Nanobody variants against a cold-shock protein from Actinomycetota

The target was a cold-shock protein from Actinomycetota, and the binder was a nanobody of 117 residues; both chains are numbered sequentially from their first residue.

Target sequence: MPQGTIKSFDHGTRSGSLVLDDMTEFAYDTATFQASALAELRIGQRVRFDLEGSGDDRRVTNLQLVSL

Starting nanobody, the first baseline: QVQLQESGGGLVQPGGSLRLSCAASGSGLRFPIMGWYRQAPGKQRELVAAITDDRGPNYADSVKGRFTISRDNAKNTVYLQMNSLKPEDTAVYYCTALEKETVEKYWGQGTQVTVSS

The predicted pose of the binder on its target:
Amino acid sequence: MPQGTIKSFDHGTRSGSLVLDDMTEFAYDTATFQASALAELRIGQRVRFDLEGSGDDRRVTNLQLVSL
Amino acid sequence: QVQLQESGGGLVQPGGSLRLSCAASGSGLRFPIMGWYRQAPGKQRELVAAITDDRGPNYADSVKGRFTISRDNAKNTVYLQMNSLKPEDTAVYYCTALEKETVEKYWGQGTQVTVSS
């Protein structure tokens, strides 16, 4: 399960971006955030997630906070 | 102000080796991820290798077994040992680092690596 660091969270759209440990950046959309059941995300929070799809069409799903 | 300074590029024959270094300036700053990207003429910039401060390295498939990334956290310096170099490794190599507090990526100016007979 990939891990990453939250780079942005737009409170208006409830979506944003994260950076994987290989420096690759991915967006997470509003649906992914809503499915996480989190109230918000903050810059620097560690998360784990799945990447669904292949190649350049991969999307972030199953977003969760990483406990300590 | 974060600045990244690369060194170690140059011209080398196929099968040869080079070692790149990149020092990140900035007293008191932490960089949980440091790494290297490269861009060959007419191609998009691509990941070469990245290394975290608490987990192992990540490599592009094209360099696994030939390149080794390492870091010296006390000096905020990342290294790339490039062995068994091939003409296809010819590119400008860019150092990159993720700053902990802002989660901003910083890039060096790039260093040319040329592998040619």

All structures here are computed models, and every effect on binding is read from a calculated score of the interface, not from a laboratory measurement.

1. The first variant carried one swap, V103->P, in CDR3 of the nanobody. The baseline had no reliably modelled binding pose, so the contacts of V103 with the target were unknown. Predicted affinity decreased, and the baseline was kept. P103 could not be placed with confidence either, so the contacts offer no explanation for the loss.

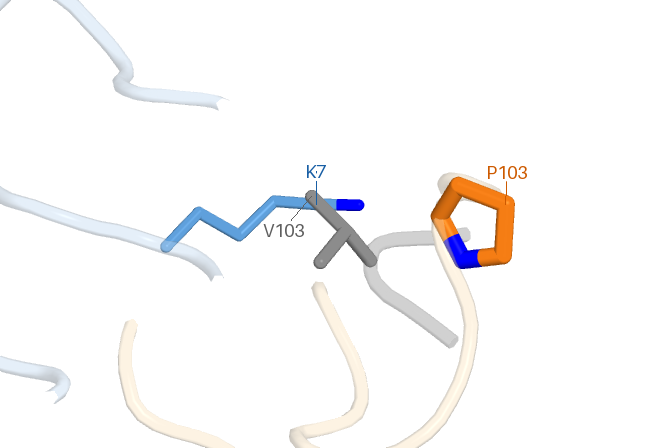
The V103->P swap, with the old side chain in gray, the new one in orange and target residue K7 in blue. In every panel, a dashed line is a polar contact in that particular model; the text counts only contacts that most of the models share.

2. The second variant combined R55->G in CDR2 with E104->P in CDR3. Neither R55 nor E104 had a dependable position against the target in the baseline. The pair decreased predicted affinity, and the baseline did not change. The new residues were just as poorly placed. Both swaps removed a charged side chain, which may have cost something, but the result cannot be divided between them.

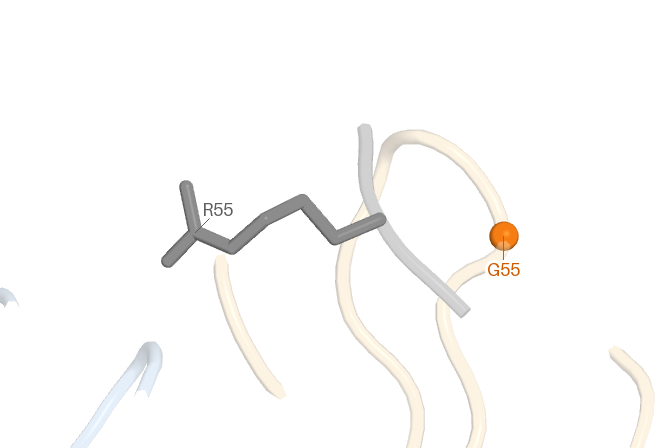
The R55->G swap, with no target residue close enough to be drawn.

3. Two aspartates were introduced together here: I33->D in CDR1 and N58->D in CDR2. What I33 and N58 touched beforehand was not resolved. Predicted affinity decreased, so neither swap was carried forward. The pose remained uncertain. One plausible cost is the exchange of a nonpolar side chain for a charged one at position 33, although N58->D was present too and may have contributed.

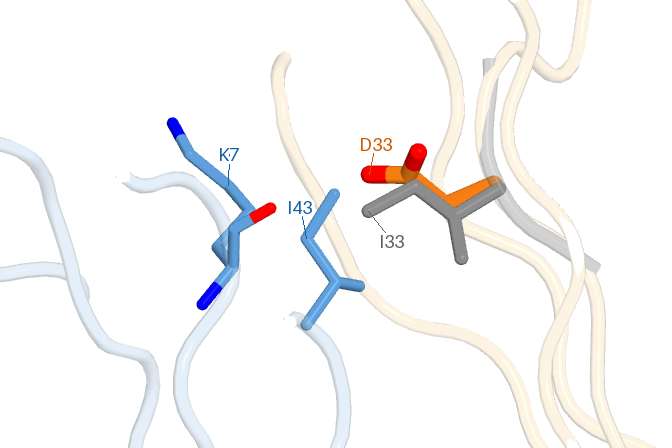
The I33->D swap, shown with target residues K7 and I43.

4. This variant paired N58->H in CDR2 with E101->F in CDR3. The baseline model again gave no trustworthy contacts for either original residue. Predicted affinity was essentially unchanged, and the baseline stayed as it was. H58 and F101 had no well-defined partners on the target. The pair was tolerated, but offsetting effects of the two swaps cannot be excluded.

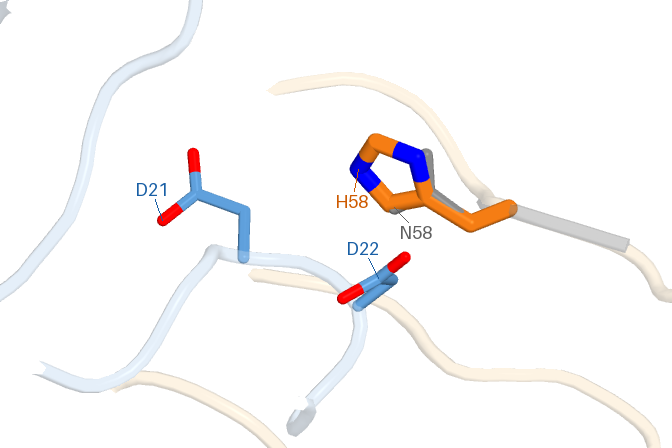
The N58->H swap, shown with target residues D21 and D22.

5. A single swap, K105->R, replaced one positively charged CDR3 side chain with another. The contacts of K105 were undefined in the baseline. Predicted affinity held about level, and K105 was retained. The variant did, however, come with a clearer view of this position: R105 packed against M23 of the target, hydrogen-bonded to the M23 backbone and formed a salt bridge with E25. Because lysine and arginine carry the same charge, either could plausibly serve beside E25, which would fit the flat outcome.

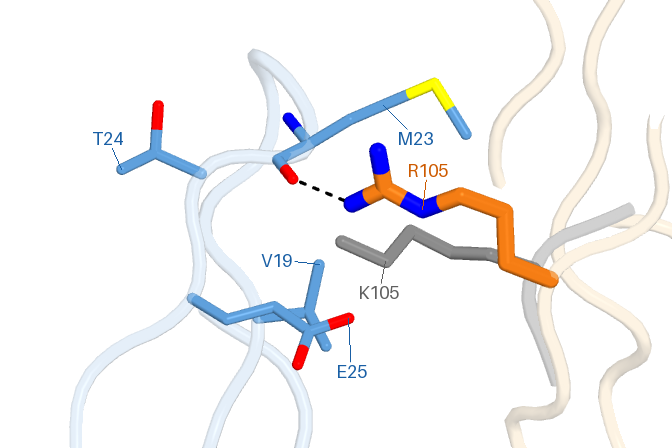
The K105->R swap, shown with target residues V19, M23, T24 and E25.

6. The next variant joined P32->I in CDR1 with T52->V in CDR2. Neither P32 nor T52 had a settled place at the interface. Predicted affinity increased, and both swaps entered the baseline. I32 now packed against T5 of the target, and V52 against D21. The added nonpolar surface probably helped, but the two swaps were never tried separately, so the gain belongs to the pair.

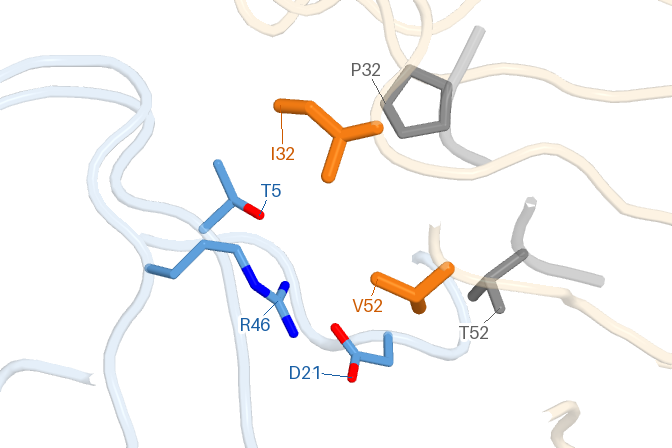
The T52->V and P32->I swaps, shown with target residues T5, D21 and R46.

7. T96->A shortened a side chain in CDR3. In the new baseline, T96 packed against M23 of the target. Predicted affinity increased with this swap alone, and A96 was carried forward. A96 itself made only marginal contact with M23, but W107 of the nanobody now packed there. Y37 gained packing on D22, and its hydrogen bond moved from the backbone of D22 to that of D21, while V52 lost its packing on D21. A likely reading is that the smaller alanine left room for the bulky, aromatic W107 at M23.

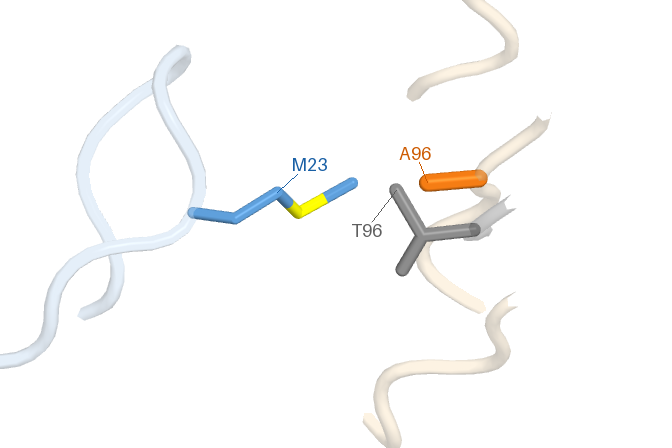
The T96->A swap, shown with target residue M23.

8. Two nonpolar CDR3 residues were changed together, L98->I and V103->A. In the baseline, L98 packed against T5, V19 and M23 of the target, while V103 covered T5, I6, K7 and I43. Predicted affinity decreased sharply, and the baseline was retained. Neither new residue had a dependable pose. Alanine offers less nonpolar bulk than valine, which may explain part of the loss, but the share due to L98->I is unknown.

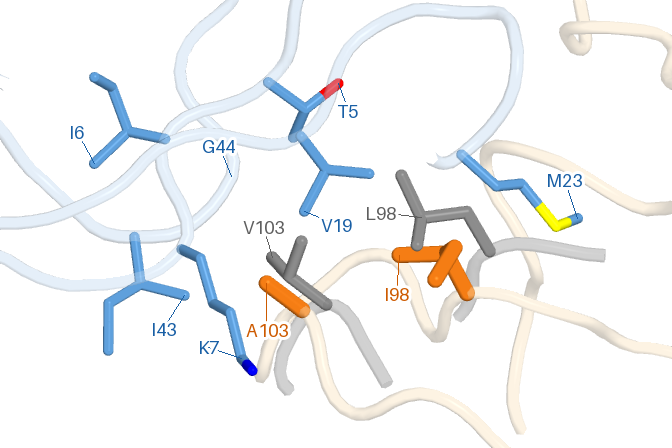
The V103->A and L98->I swaps, shown with target residues T5, I6, K7, V19, M23, I43 and G44.

9. This variant held I33->R in CDR1 and R55->Y in CDR2. I33 had packed on D21 and M23 of the target. R55 had hydrogen-bonded to Q3 while lying near the like-charged R46. Predicted affinity decreased, and the baseline was unchanged. The modelled contacts were nonetheless plentiful: R33 formed a salt bridge with D21, packed on it and hydrogen-bonded to the L20 backbone, while Y55 packed on R46, V66 and L68 and hydrogen-bonded to the V66 backbone. V52 also gained packing on R46. The loss of I33's nonpolar contact with M23 may have mattered, but the contacts as a whole do not account for the decrease.

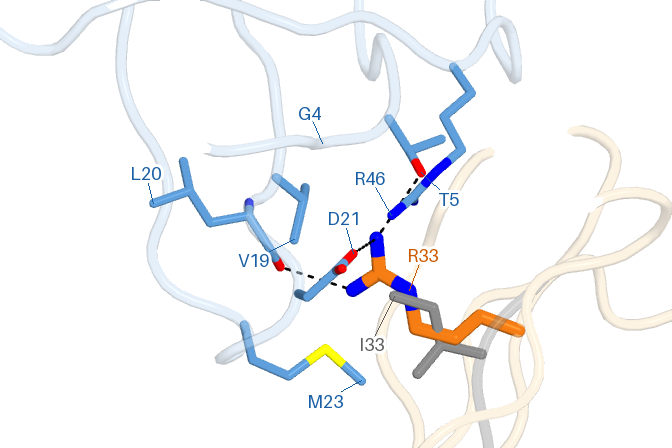
The I33->R swap, shown with target residues G4, T5, V19, L20, D21, M23 and R46.

10. Two phenylalanines were brought in, I32->F in CDR1 and R55->F in CDR2. I32 had made only slight contact with T5, G44 and R46, whereas R55 had hydrogen-bonded to Q3 and sat close to R46. Predicted affinity decreased by a large margin, leaving the baseline in place. Neither phenylalanine could be placed confidently. F55 cannot replace the polar, charged character of R55, a plausible contributor, though the effect of I32->F was not isolated.

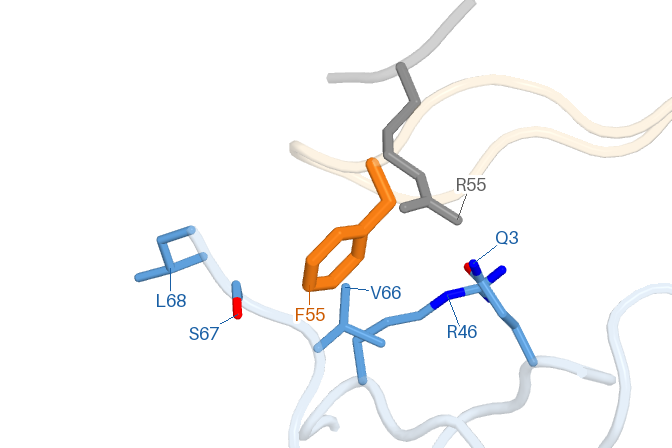
The R55->F swap, shown with target residues Q3, R46, V66, S67 and L68.

11. L98->M and T102->N were tested together in CDR3. L98 packed on T5, V19 and M23 of the target, and T102 only grazed I43. Predicted affinity decreased, and both original residues were kept. M98 packed on the same three residues as L98, and N102 touched I43 as lightly as T102 had. The listed contacts therefore give no reason for the result, and it cannot be assigned to either swap.

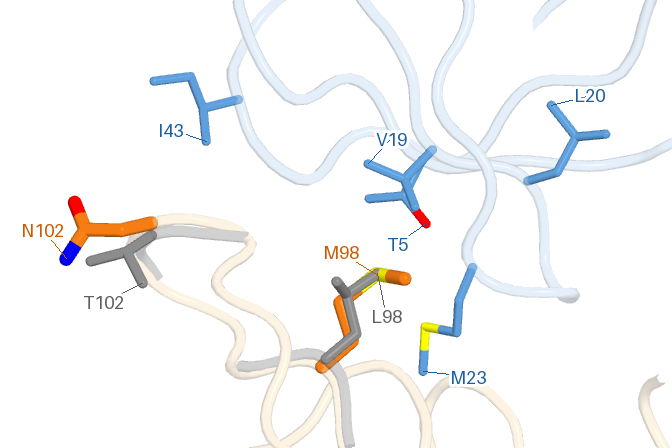
The L98->M and T102->N swaps, shown with target residues T5, V19, L20, M23 and I43.

12. The single swap L98->D put a negative charge where a nonpolar side chain had packed against T5, V19 and M23. Predicted affinity decreased sharply, and L98 stayed in the baseline. D98 had no reliable pose. Here the effect does belong to one swap, and the likely reason is that a charged aspartate is poorly suited to a position that faces the nonpolar side chains of V19 and M23.

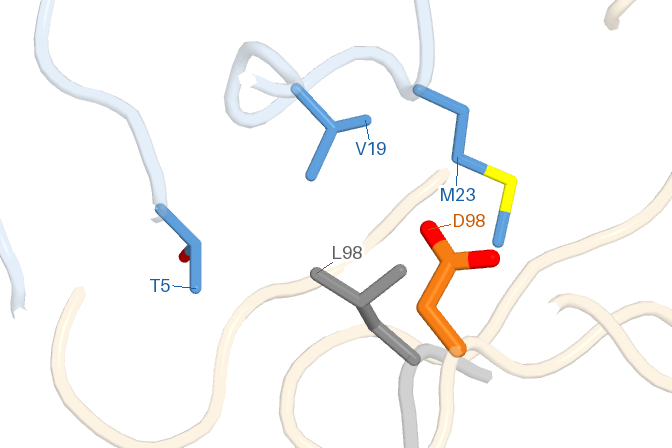
The L98->D swap, shown with target residues T5, V19 and M23.

13. This variant contained V103->E and K105->N, both in CDR3. V103 had packed on T5, I6, K7 and I43 of the target. K105 had packed on V19, M23 and E25, hydrogen-bonded to the M23 backbone and formed a salt bridge with E25. Predicted affinity decreased greatly, and the baseline did not move. Neither new side chain was confidently placed. Uncharged N105 cannot form the salt bridge with E25, and its loss may have contributed alongside whatever V103->E cost.

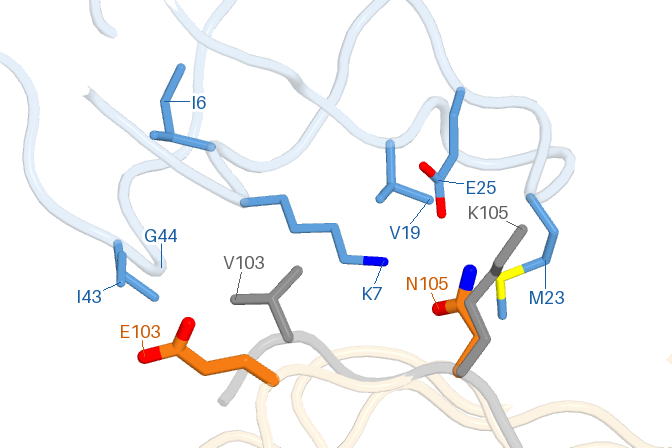
The V103->E and K105->N swaps, shown with target residues I6, K7, V19, M23, E25, I43 and G44.

14. R55->G in CDR2 was combined with K105->P in CDR3. R55 hydrogen-bonded to Q3 and lay near R46, while K105 held its salt bridge with E25, its hydrogen bond to the M23 backbone and its packing on V19, M23 and E25. The pair produced a large decrease in predicted affinity and was not adopted. Both new residues lacked a dependable pose. Two positive charges had been removed from a site that includes the acidic E25, which probably hurt, but the two losses cannot be separated.

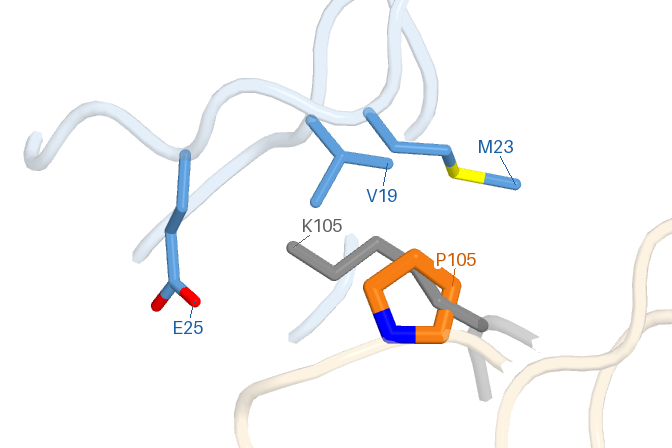
The K105->P swap, shown with target residues V19, M23 and E25.

15. N58->P in CDR2 was joined with K105->R in CDR3. N58 had no stable contact with the target, and K105 made the same contacts as in the previous two variants. Predicted affinity increased, and both swaps became part of the baseline. P58 also lacked a stable contact. R105 kept the E25 salt bridge, the hydrogen bond to the M23 backbone and the packing on V19 and M23, though it now lay near the like-charged K7. Elsewhere, D54 gained packing and a salt bridge with R46, and R55 packed on Q3. The new D54 salt bridge may have helped, but the gain cannot be credited to either swap alone.

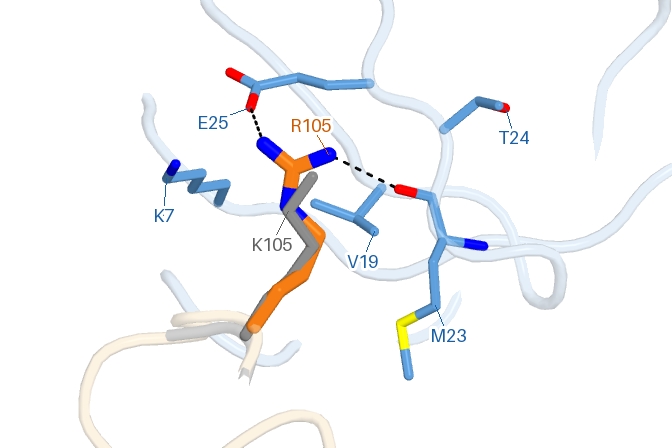
The K105->R swap, shown with target residues K7, V19, M23, T24 and E25.

16. Neighbouring CDR2 residues were changed together, R55->G and G56->S. In the updated baseline, R55 packed on Q3 and formed a salt bridge with D21, still close to R46; G56 had no lasting contact. Predicted affinity decreased strongly, and the baseline was retained. Neither G55 nor S56 held a stable contact, and D54 lost its packing on R46 and L98 its packing on T5. Glycine cannot supply the charge that R55 offered D21, a probable cost, although G56->S was not tested separately.

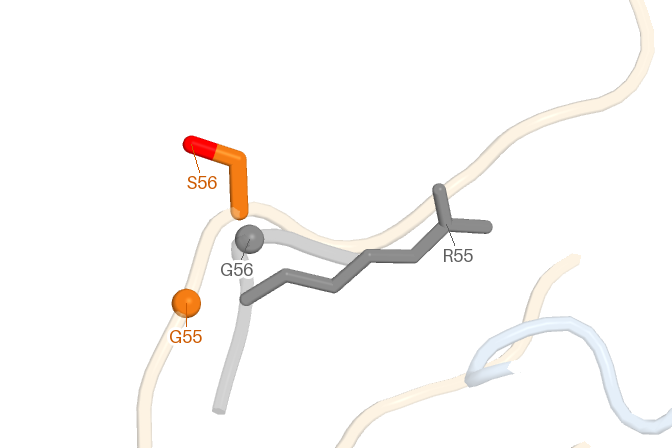
The R55->G and G56->S swaps, with no target residue close enough to be drawn.

17. This variant combined I33->V in CDR1 with T102->E in CDR3. I33 packed on D21 and M23 of the target, while T102 had only slight contact with K7 and I43. Predicted affinity decreased by a large amount, and neither swap was kept. V33 still packed on M23 but no longer on D21, and E102 touched only K7, lightly. V103 also lost its packing on I6, and R105 no longer crowded K7. Valine is smaller than isoleucine, which may explain the lost contact with D21, but the size of the drop remains unassigned between the swaps.

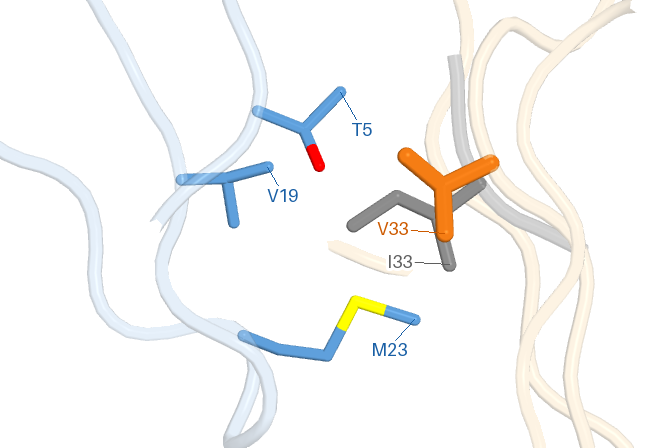
The I33->V swap, shown with target residues T5, V19 and M23.

18. The last variant made one swap, E101->R, reversing a charge in CDR3. E101 had only brushed I43 of the target. Predicted affinity was practically the same, and E101 was left in the baseline. R101 touched I43 just as lightly. With so little contact before or after, the charge at this position probably matters little.

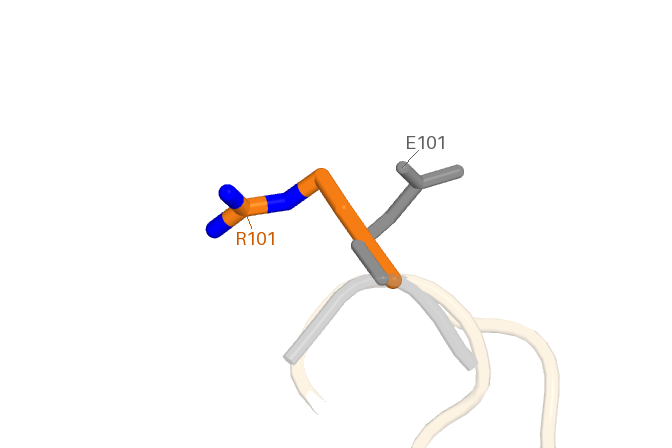
The E101->R swap, with no target residue close enough to be drawn.

The best design overall was the variant from paragraph 15, carrying P32->I, T52->V, N58->P, T96->A and K105->R. Its predicted affinity was much higher than that of the starting nanobody, and its modelled interface was moderately confident.

Final nanobody: QVQLQESGGGLVQPGGSLRLSCAASGSGLRFIIMGWYRQAPGKQRELVAAIVDDRGPPYADSVKGRFTISRDNAKNTVYLQMNSLKPEDTAVYYCAALEKETVERYWGQGTQVTVSS

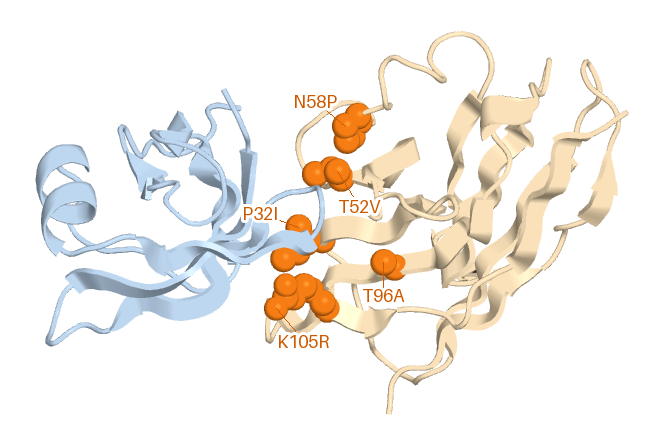
The whole final complex, with the target in pale blue, the binder in pale orange and the side chains that differ from the start as orange spheres.

For this target, the predictions favor a nonpolar CDR3 core. L98 faced T5, V19 and M23, and V103 faced T5, I6, K7 and I43. The evidence is firmest for L98, where aspartate alone caused a large predicted loss; isoleucine and methionine also fared worse, but only in pairs. At position 103, proline alone was unfavorable in the starting design, while alanine and glutamate appeared only in unfavorable pairs. Position 33 seems to suit isoleucine, which packed on D21 and M23: aspartate, arginine and valine all accompanied losses, each beside another swap.

Around that core, the predictions favor charges that match the target's own. A positive side chain at position 105 met E25, and lysine and arginine were about equal in the one direct comparison. Asparagine and proline there came with large losses, though in pairs. R55 could reach Q3 and D21, and every replacement tried, whether glycine, tyrosine or phenylalanine, belonged to a pair that lost predicted affinity. D54 could pair with R46.

Small size was favored at position 96, where alanine alone improved on threonine and W107 came to pack on M23. I32 and V52 helped as a pair. Position 101 tolerated change, and position 58, which had no stable contact in the later models, remains unresolved because its swaps were always combined with others. What the predictions advise against most clearly is a negative charge at position 98; losing the nonpolar side chains at 33 and 103, or the positive ones at 55 and 105, also looks risky, with less certainty about each one's share.